User: The target is an ArsR family transcriptional regulator from Halobacteria.
Target sequence: MPTEIKRDGPENDDAYSDDAPLTHVFGESGKVKILSALLSERDHDLTISDIHKISGVARSTVYENIGELQEMGLVVKTRERGGSQMYQINTDNEIVDHISKVEELAFERLLELER
Starting nanobody: QVQLQESGGGLVEAGGSLRLSCLGSGLGDSIKRIGWFRQAPGKEREFVASIRLRSGYTNYADSVKGRFTISRDNAKNTVYLQMSSLKPEDTAVYYCAGLLSRYNRVWGQGTQVTVSS

This is the structural model for those sequences.
Amino acid sequence: MPTEIKRDGPENDDAYSDDAPLTHVFGESGKVKILSALLSERDHDLTISDIHKISGVARSTVYENIGELQEMGLVVKTRERGGSQMYQINTDNEIVDHISKVEELAFERLLELER
Amino acid sequence: QVQLQESGGGLVEAGGSLRLSCLGSGLGDSIKRIGWFRQAPGKEREFVASIRLRSGYTNYADSVKGRFTISRDNAKNTVYLQMSSLKPEDTAVYYCAGLLSRYNRVWGQGTQVTVSS
């Protein structure tokens, strides 16, 4: 397998969620990208700024979507640091467990399809 | 830049064991997960096992569960695939790979595993 050559130019969206496996299943909505970012960092809580950087989703879109993710029990508020609310994927939620499995299978299939 | 290199392949008798290594360079935080894939002559590539580098969480294809173990040594930037109870149908070129971006992936060159009966 040849190693991919990185594209030259302003690749400002090296955010994990822009190429996250879930986006290949469900599309590139802000909610899917935010969830992908939180799954990729499941051992840590994140600020809105962290979510923005990792997901590649504008801060306004993060604000618009985080509440619904909390209502579904997929994301929890953890603590505040320096006036910033922190958020984390809710690993105690069975929906998260199943979404995580979908993400694993999507990762596997994406790499199977590459030549 | 990220590069992956497999090693440890070879010829082994059925029922035997072999350990593959995937050495990464330039990994940093750009790759969060490494997978092993294999391709036998005339067949499509298939997933074998994966590991999340930070947490150590693993996943396996059904065909290798209980026989293969994936692990990592983050200090050495290496992911291992311990293969046991090998069968002739495990014969393939084994590749390690990771996901960099939507359209960019990193793959090793592959290492041949041949299981004789």
Structures and changes in binding alike are computed here, not measured. Both chains are numbered straight through from 1. First mutant: what does Arg54→Ser, in CDR2, do to the starting design?

Advisor: It is strongly disfavored by the calculation, so the starting design remains the parent, meaning the best design so far. There, the binder's Arg54 hydrogen-bonds to the target's His44 and rests against it. With Ser54 the model finds no placement it can trust. Serine is probably too short to replace that reach.

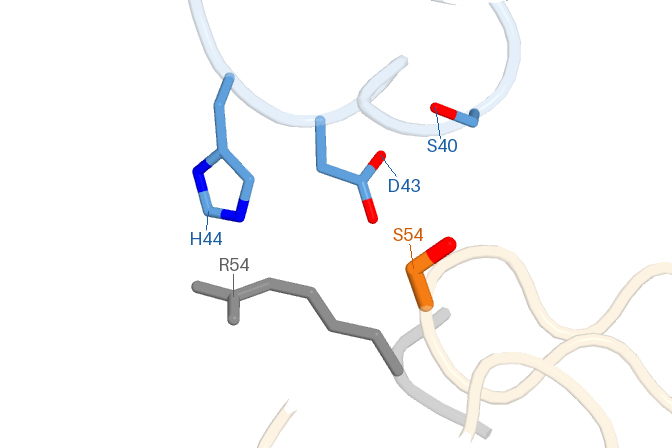
Arg54→Ser, with the old side chain in gray, the new one in orange and target residues Ser40, Asp43 and His44 in blue. Throughout, dashed lines are the polar contacts of just the one model drawn; the text goes by what most predictions agree on, which may be fewer bonds.

User: And Ser55→Gly, next door in CDR2?

Advisor: The calculation strongly disfavors this one too, and the parent stands. Ser55 only grazes the target's Asp43, so lost contact hardly explains the size of the drop. Glycine makes a backbone more flexible, which may unsettle the loop, but the contacts can't confirm it. The mutant has no reliable pose.

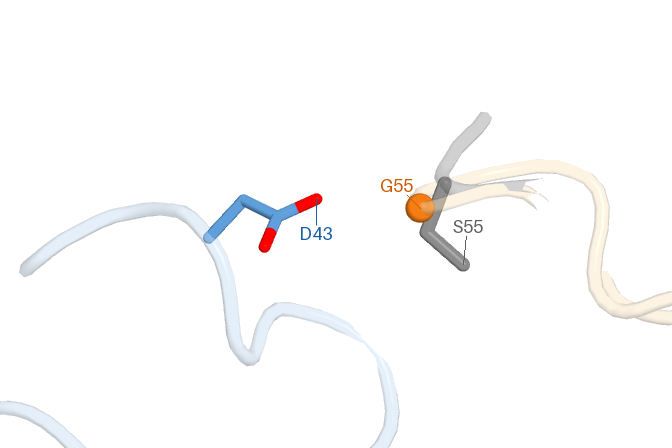
Ser55→Gly laid onto the parent's pose, near target Asp43.

User: What about two mutations together, Tyr57→Lys in CDR2 and Asn104→Phe in CDR3?

Advisor: Strongly disfavored, and neither is kept. In the parent, Tyr57 lightly touches the target's Glu104, while Asn104 has no steady contact. Lysine could in principle attract that glutamate, yet the model can't place the mutant dependably. The contacts don't explain the failure or show which mutation causes it.

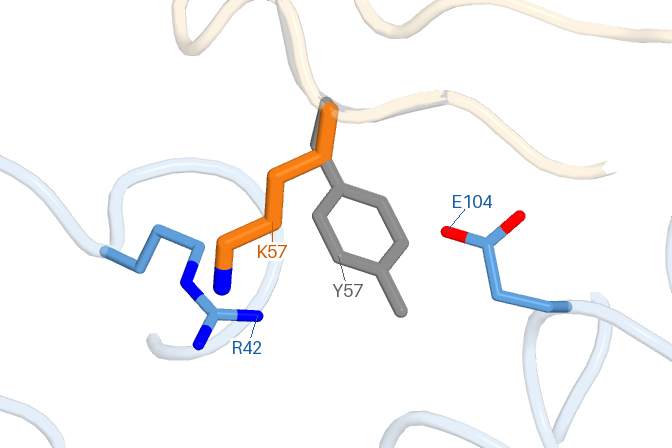
Tyr57→Lys laid onto the parent's pose, with target residues Arg42 and Glu104.

User: Next, Arg33→Glu in CDR1 with Ser55→Thr in CDR2?

Advisor: By the calculation this pair is strongly disfavored, and the parent is unchanged. Arg33 forms salt bridges with the target's Glu103 and Glu104 and lies against Phe107. Glutamate would put a negative charge where two already sit, so repulsion is a likely contributor. Ser55→Thr changes a residue with little contact, but its share can't be separated.

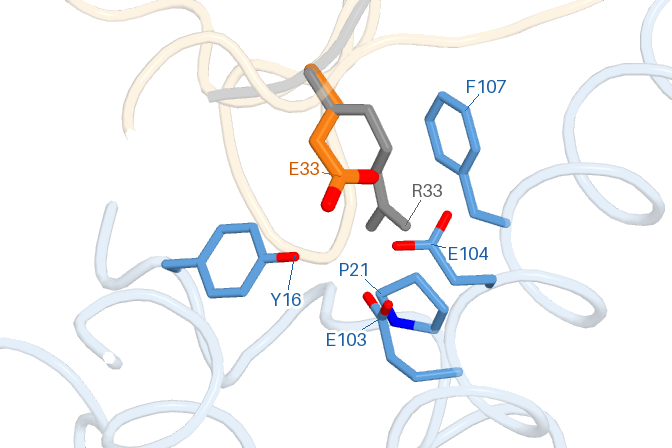
Arg33→Glu laid onto the parent's pose, with target residues Glu103, Glu104 and Phe107.

User: Then Leu100→Phe and Arg105→Ile, both in CDR3?

Advisor: The verdict is strongly disfavored; both are dropped. Arg105 bridges to the target's Asp19 and Glu114 and packs against Leu111. Isoleucine could still offer grease to Leu111, but it can't pair with the acids, which may matter here. Leu100 has no steady contact to lose. No trustworthy pose emerges, and the two effects stay tangled.

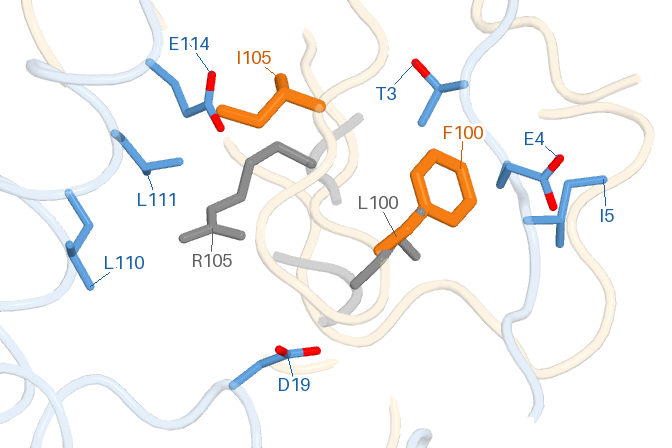
Arg105→Ile and Leu100→Phe, with target residues Asp19, Leu111 and Glu114.

User: Three at once: Lys32→Tyr in CDR1, plus Leu99→Tyr and Ser101→Asn in CDR3?

Advisor: The calculation strongly disfavors the trio, so the parent holds. Lys32 pairs with the target's Glu41 and packs on Ser40; Leu99 nestles against Phe107 and Leu111; Ser101 has no steady contact. Tyrosine removes the charge at 32 and brings a bulkier, more polar side chain to 99. Either could hurt, but the mutant's pose is too uncertain to say.

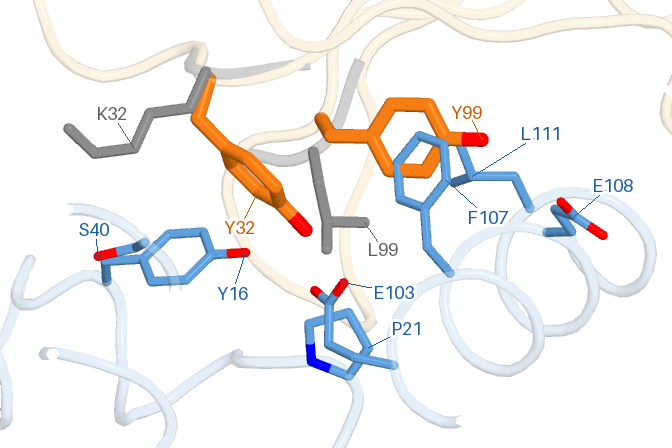
Leu99→Tyr and Lys32→Tyr laid onto the parent's pose, with target residues Ser40, Phe107 and Leu111.

User: What does Arg52→Phe, in CDR2, do?

Advisor: It is favored by the calculation, and this mutant becomes the new parent. Arg52 had salt bridges with the target's Glu103 and Glu104 but also sat near the like-charged Arg42. Phe52 instead packs on Tyr16 and Ser40. Trading a mixed electrostatic setting for aromatic contact plausibly helps. The pose shifts as well: Lys32 now meets Tyr16, and Ser55's side chain hydrogen-bonds to Ser40's backbone. In exchange, Arg33 loses its bridge to Glu104, though not the one to Glu103.

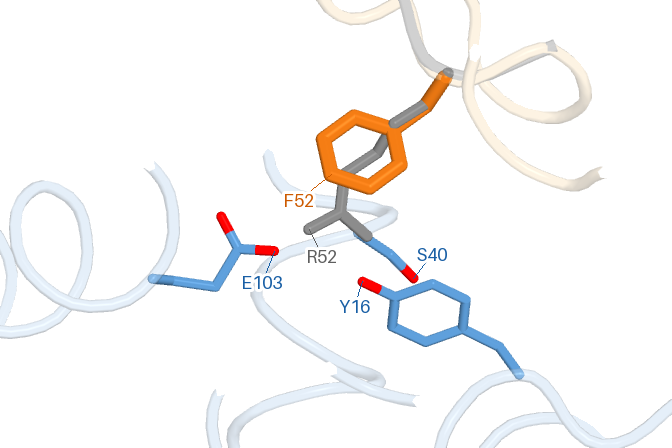
Arg52→Phe, with the old binder laid onto the new pose and target residues Tyr16, Ser40 and Glu103.

User: On that parent, what about Tyr103→Phe in CDR3?

Advisor: It is neither favored nor disfavored by the calculation, so the parent keeps Tyr103. Tyrosine has no steady contact; phenylalanine packs on the target's His24 and Arg115. Those contacts might have helped, but the binder's Arg105 now also lies close to Arg115, and the two positive charges may offset the gain.

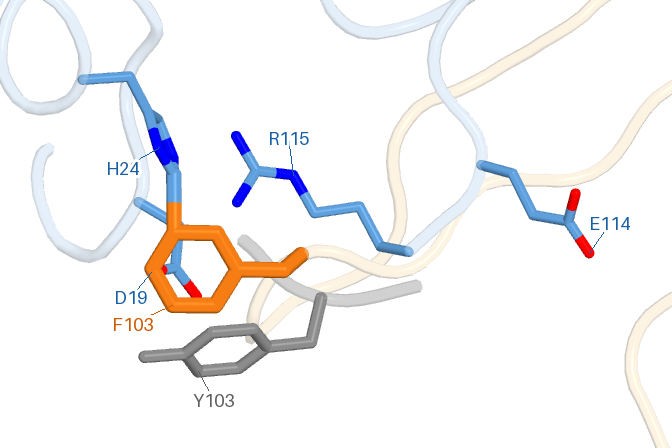
Tyr103→Phe, with target residues His24 and Arg115.

User: Ser55→Asp in CDR2 with Arg102→Phe in CDR3?

Advisor: Disfavored, and neither carries forward. Ser55 gives up its hydrogen bond to Ser40's backbone, and Asp55 ends up beside the target's Asp43, a like charge. Arg102 loses its salt bridge with Glu28 and its backbone hydrogen bond to Asp19, while Phe102 finds Ala15, Tyr16 and Ile54. The binder adopts a different pose, so the new packing apparently doesn't repay the combined losses.

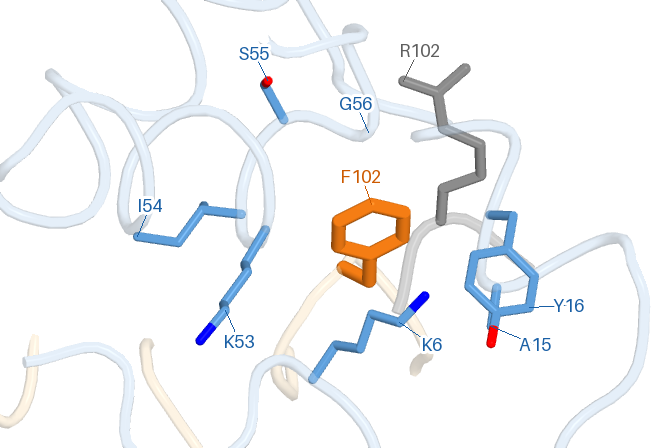
Arg102→Phe, with the old binder laid onto the new pose and target residues Ala15, Tyr16 and Ile54.

User: Now Phe52→Lys in CDR2 with Arg102→Glu and Arg105→Lys in CDR3?

Advisor: This triple mutant is strongly disfavored by the calculation, and the parent remains. Phe52 would give up its aromatic packing on Tyr16, and Arg102 would swap a positive charge that pairs with Glu28 for a negative one. Arg105 hydrogen-bonds to Leu110's backbone and packs on Leu111; lysine keeps only its charge. The charge reversal at 102 is a plausible problem, but no mutation is isolated and no dependable pose appears.

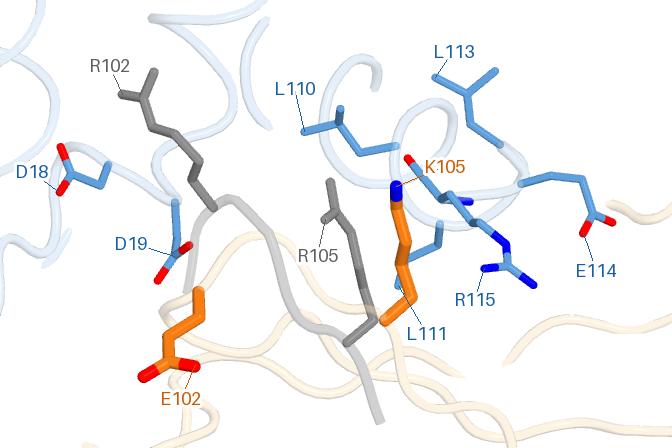
Arg105→Lys and Arg102→Glu, with target residues Asp19, Leu110 and Leu111.

User: How about Tyr57→Asp in CDR2 with Gly98→Pro and Ser101→Asp in CDR3?

Advisor: Again strongly disfavored, with nothing retained. Tyr57 packs on the target's Arg42 in this parent; aspartate could attract that arginine but lacks the aromatic surface. Gly98 and Ser101 only brush Leu111 and Asp19. Proline is rigid and may not suit the loop at 98, while Asp101 would bring a second negative charge near Asp19. The model settles on no pose, so blame can't be assigned.

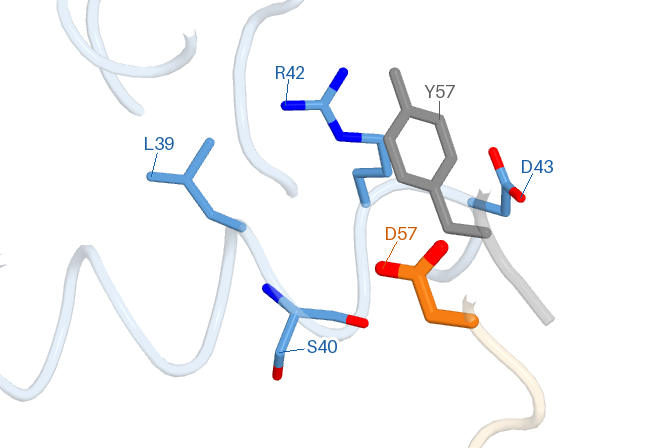
Tyr57→Asp, with target residues Ser40, Arg42 and Asp43.

User: And Gly35→Asp in CDR1 with Ser101→Ala in CDR3?

Advisor: The calculation strongly disfavors this pair, leaving the parent in place. Gly35 merely touches the target's Phe107. Asp35 comes near Glu114, and two negative charges would be expected to repel. Ala101 loses the slight touch on Asp19, a small change on its face. The whole pose differs, so the charge is a likely but unproven culprit.

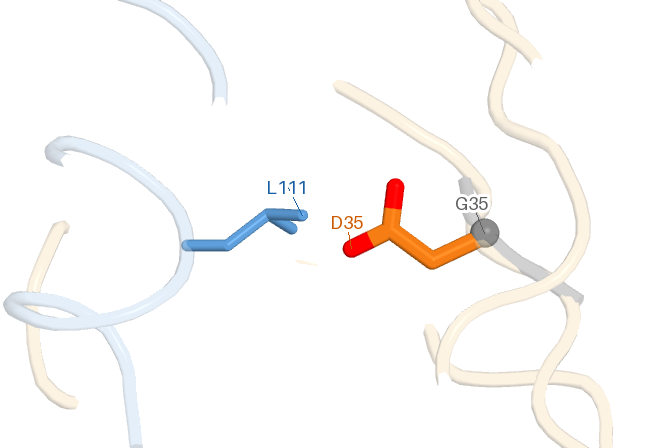
Gly35→Asp, with the old binder laid onto the new pose and target residue Leu111.

User: Tyr57→Trp in CDR2 with Leu100→Ala in CDR3?

Advisor: That mutant is disfavored, so the parent stays. Trp57 still packs on the target's Arg42, just as Tyr57 did, and residue 100 has no steady contact before or after. The contacts simply don't explain the loss.

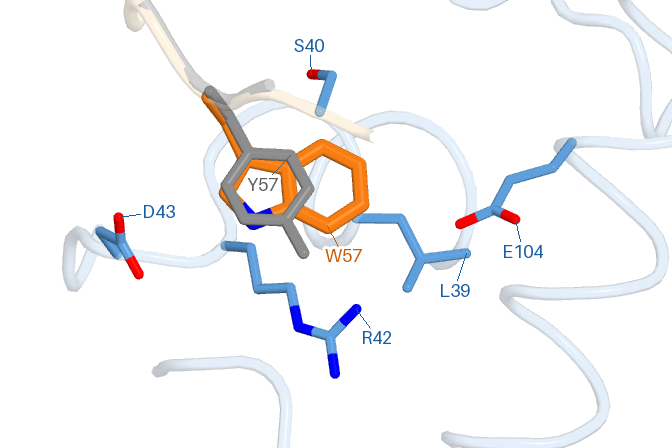
Tyr57→Trp, with target residues Ser40, Arg42 and Asp43.

User: What of Phe52→Trp in CDR2 with Ala97→Ile in CDR3?

Advisor: It comes out disfavored, and Phe52 and Ala97 are kept. Trp52 holds on to Ser40 but exchanges Tyr16 for Arg42, and the pose changes. Residue 97 packs on Leu111 either way. Extra bulk at one or both positions may force the shift, though the pair can't be split.

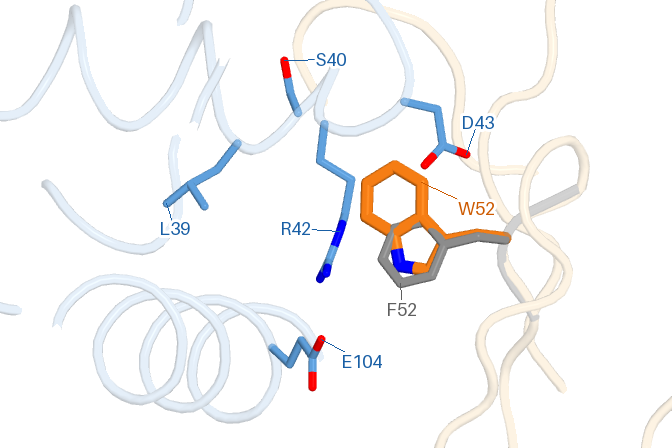
Phe52→Trp, with the old binder laid onto the new pose and target residues Ser40 and Arg42.

User: Arg54→Ser in CDR2 again, now with Arg102→Gly in CDR3?

Advisor: Strongly disfavored by the calculation; the parent is untouched. Arg54 now bridges to the target's Glu41 and packs on Ile54, whereas Ser54 only skims Asp43. Arg102 drops its contacts with Asp19, His24 and Glu28, and Gly102 gains none. Losing two long, charged side chains fits the result, without dividing the cost between them.

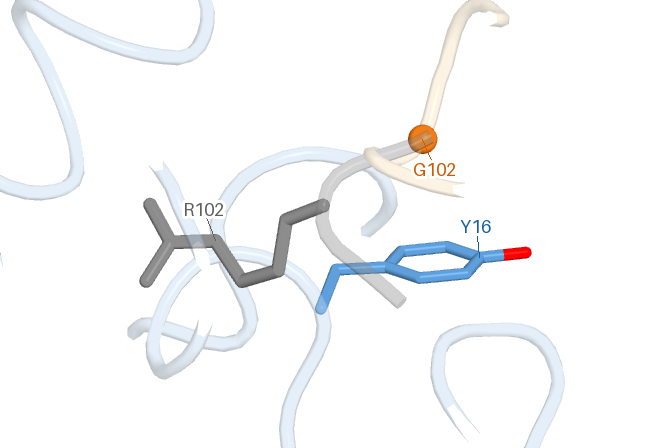
Arg102→Gly, with the old binder laid onto the new pose and target residue Tyr16.

User: Arg54→Leu in CDR2 with Leu99→His and Tyr103→Thr in CDR3?

Advisor: These three together are disfavored, and none is adopted. Leu54 packs on His44 but can't bridge to Glu41. His99 hydrogen-bonds to Asp19's backbone, yet gives up Leu99's packing on Phe107, Leu110 and Leu111. Thr103 just reaches Asp14. Lys32 picks up a bridge to Glu41 as the pose shifts, but Phe52 leaves Tyr16. Putting a polar ring in place of a greasy side chain at 99 may be part of the cost.

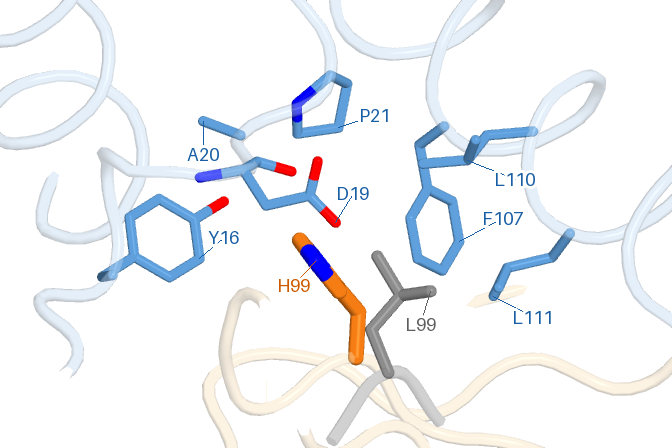
Leu99→His, with target residues Asp19, Phe107, Leu110 and Leu111.

User: Ile34→Val in CDR1 with Tyr103→Phe and Arg105→Pro in CDR3?

Advisor: Favored, and all three enter the new parent. Phe103 packs on the target's His24, Leu110 and Arg115. Pro105 loses Arg105's hydrogen bond to Leu110's backbone but keeps the packing on Leu111. Val34 barely grazes Phe107. Tyr103→Phe alone made no difference earlier, when Arg105 sat near Arg115; removing that positive charge may let Phe103 pay off. Ile34→Val could also contribute.

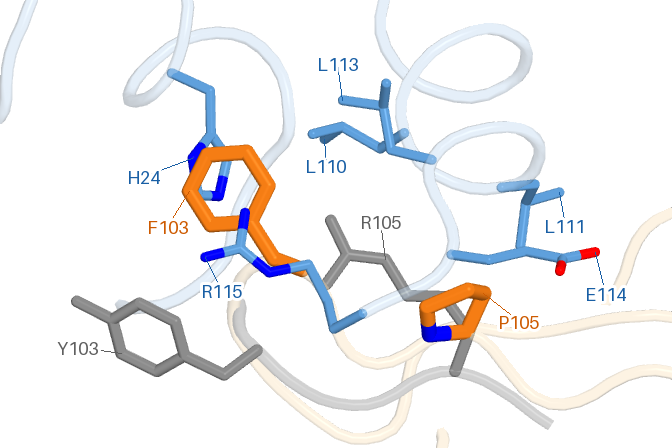
Arg105→Pro and Tyr103→Phe, with target residues His24, Leu110, Leu111 and Arg115.

User: Ser55→Ala in CDR2 with Gly98→Pro in CDR3?

Advisor: The pair is strongly disfavored, so the parent keeps Ser55 and Gly98. Alanine can't make Ser55's side-chain hydrogen bond to Ser40's backbone, a plausible loss. Gly98 only touches Leu111, but proline's rigidity may matter there. With no reliable pose, their shares remain unknown.

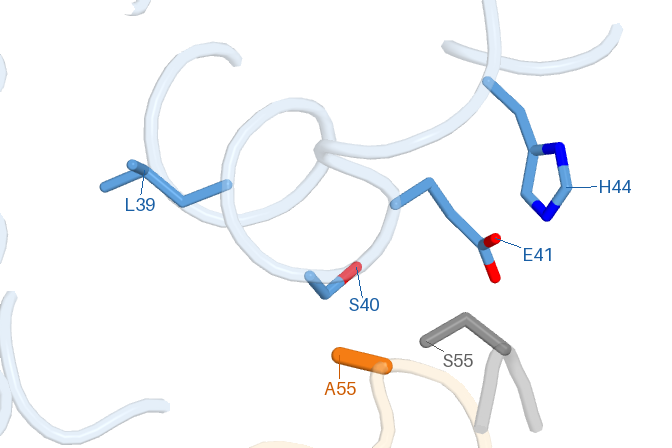
Ser55→Ala, with target residues Ser40 and Glu41.

User: Asp29→Lys in CDR1 with Ser101→Pro in CDR3?

Advisor: This mutant is favored by the calculation and becomes the parent. Residue 29 has no steady contact before or after, and residue 101 only brushes the target's Asp19 in both. Pro105 gains packing on Arg115, but the contacts don't clearly account for the improvement or say which mutation brings it.

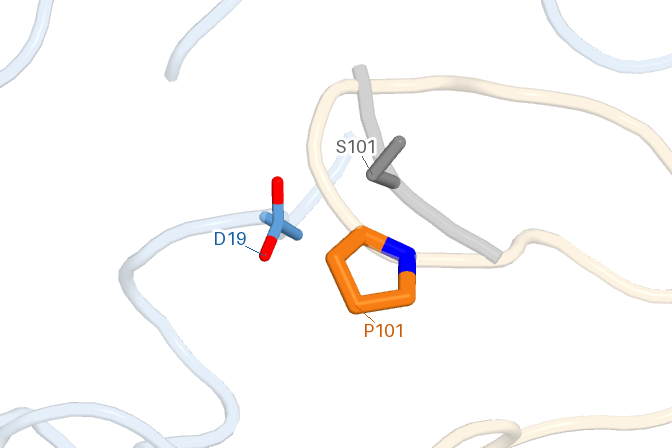
Ser101→Pro, with target residue Asp19.

User: Which design is best overall?

Advisor: This last one, predicted to bind far better than the start. It carries Asp29→Lys, Ile34→Val, Arg52→Phe, Ser101→Pro, Tyr103→Phe and Arg105→Pro.
Final nanobody: QVQLQESGGGLVEAGGSLRLSCLGSGLGKSIKRVGWFRQAPGKEREFVASIFLRSGYTNYADSVKGRFTISRDNAKNTVYLQMSSLKPEDTAVYYCAGLLPRFNPVWGQGTQVTVSS

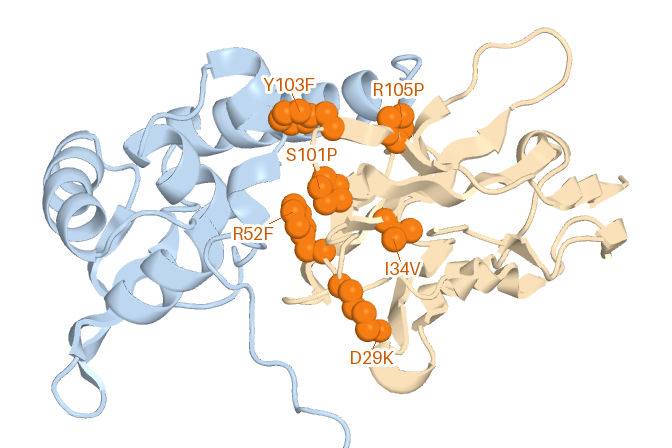
The whole final complex, with the target in pale blue, the binder in pale orange and the side chains that differ from the start as orange spheres.

User: So what does this target want from a binder?

Advisor: The predictions favor a mostly greasy center with charges at chosen points. Leu99, Ala97, Pro105 and framework Phe37, Phe47 and Trp107 cover the target's helix around Phe107, Glu108 and Leu111. Position 99 appears to want a greasy side chain, since Tyr and His both appear in disfavored mutants, though always in company.

At 52, phenylalanine is the clearest gain: it packs on Tyr16 and Ser40, while Trp and Lys fare worse in combinations. Position 54 needs arginine's length and charge near Glu41 and His44; serine fails even alone. Arg33 suits Glu103, and a negative charge there is best avoided. Position 55 favors serine: glycine fails alone, and Thr, Asp and Ala fail in combinations.

In CDR3, keeping Arg102 looks prudent, and Phe103 seems to work best beside Pro105, though that gain came with Ile34→Val. Avoid adding acids near Asp19, Asp43 or Glu114, and be wary of proline at 98, which appears only in strongly disfavored mutants. Proline at 101 and 105, by contrast, belongs to favored combinations, so the position matters as much as the residue.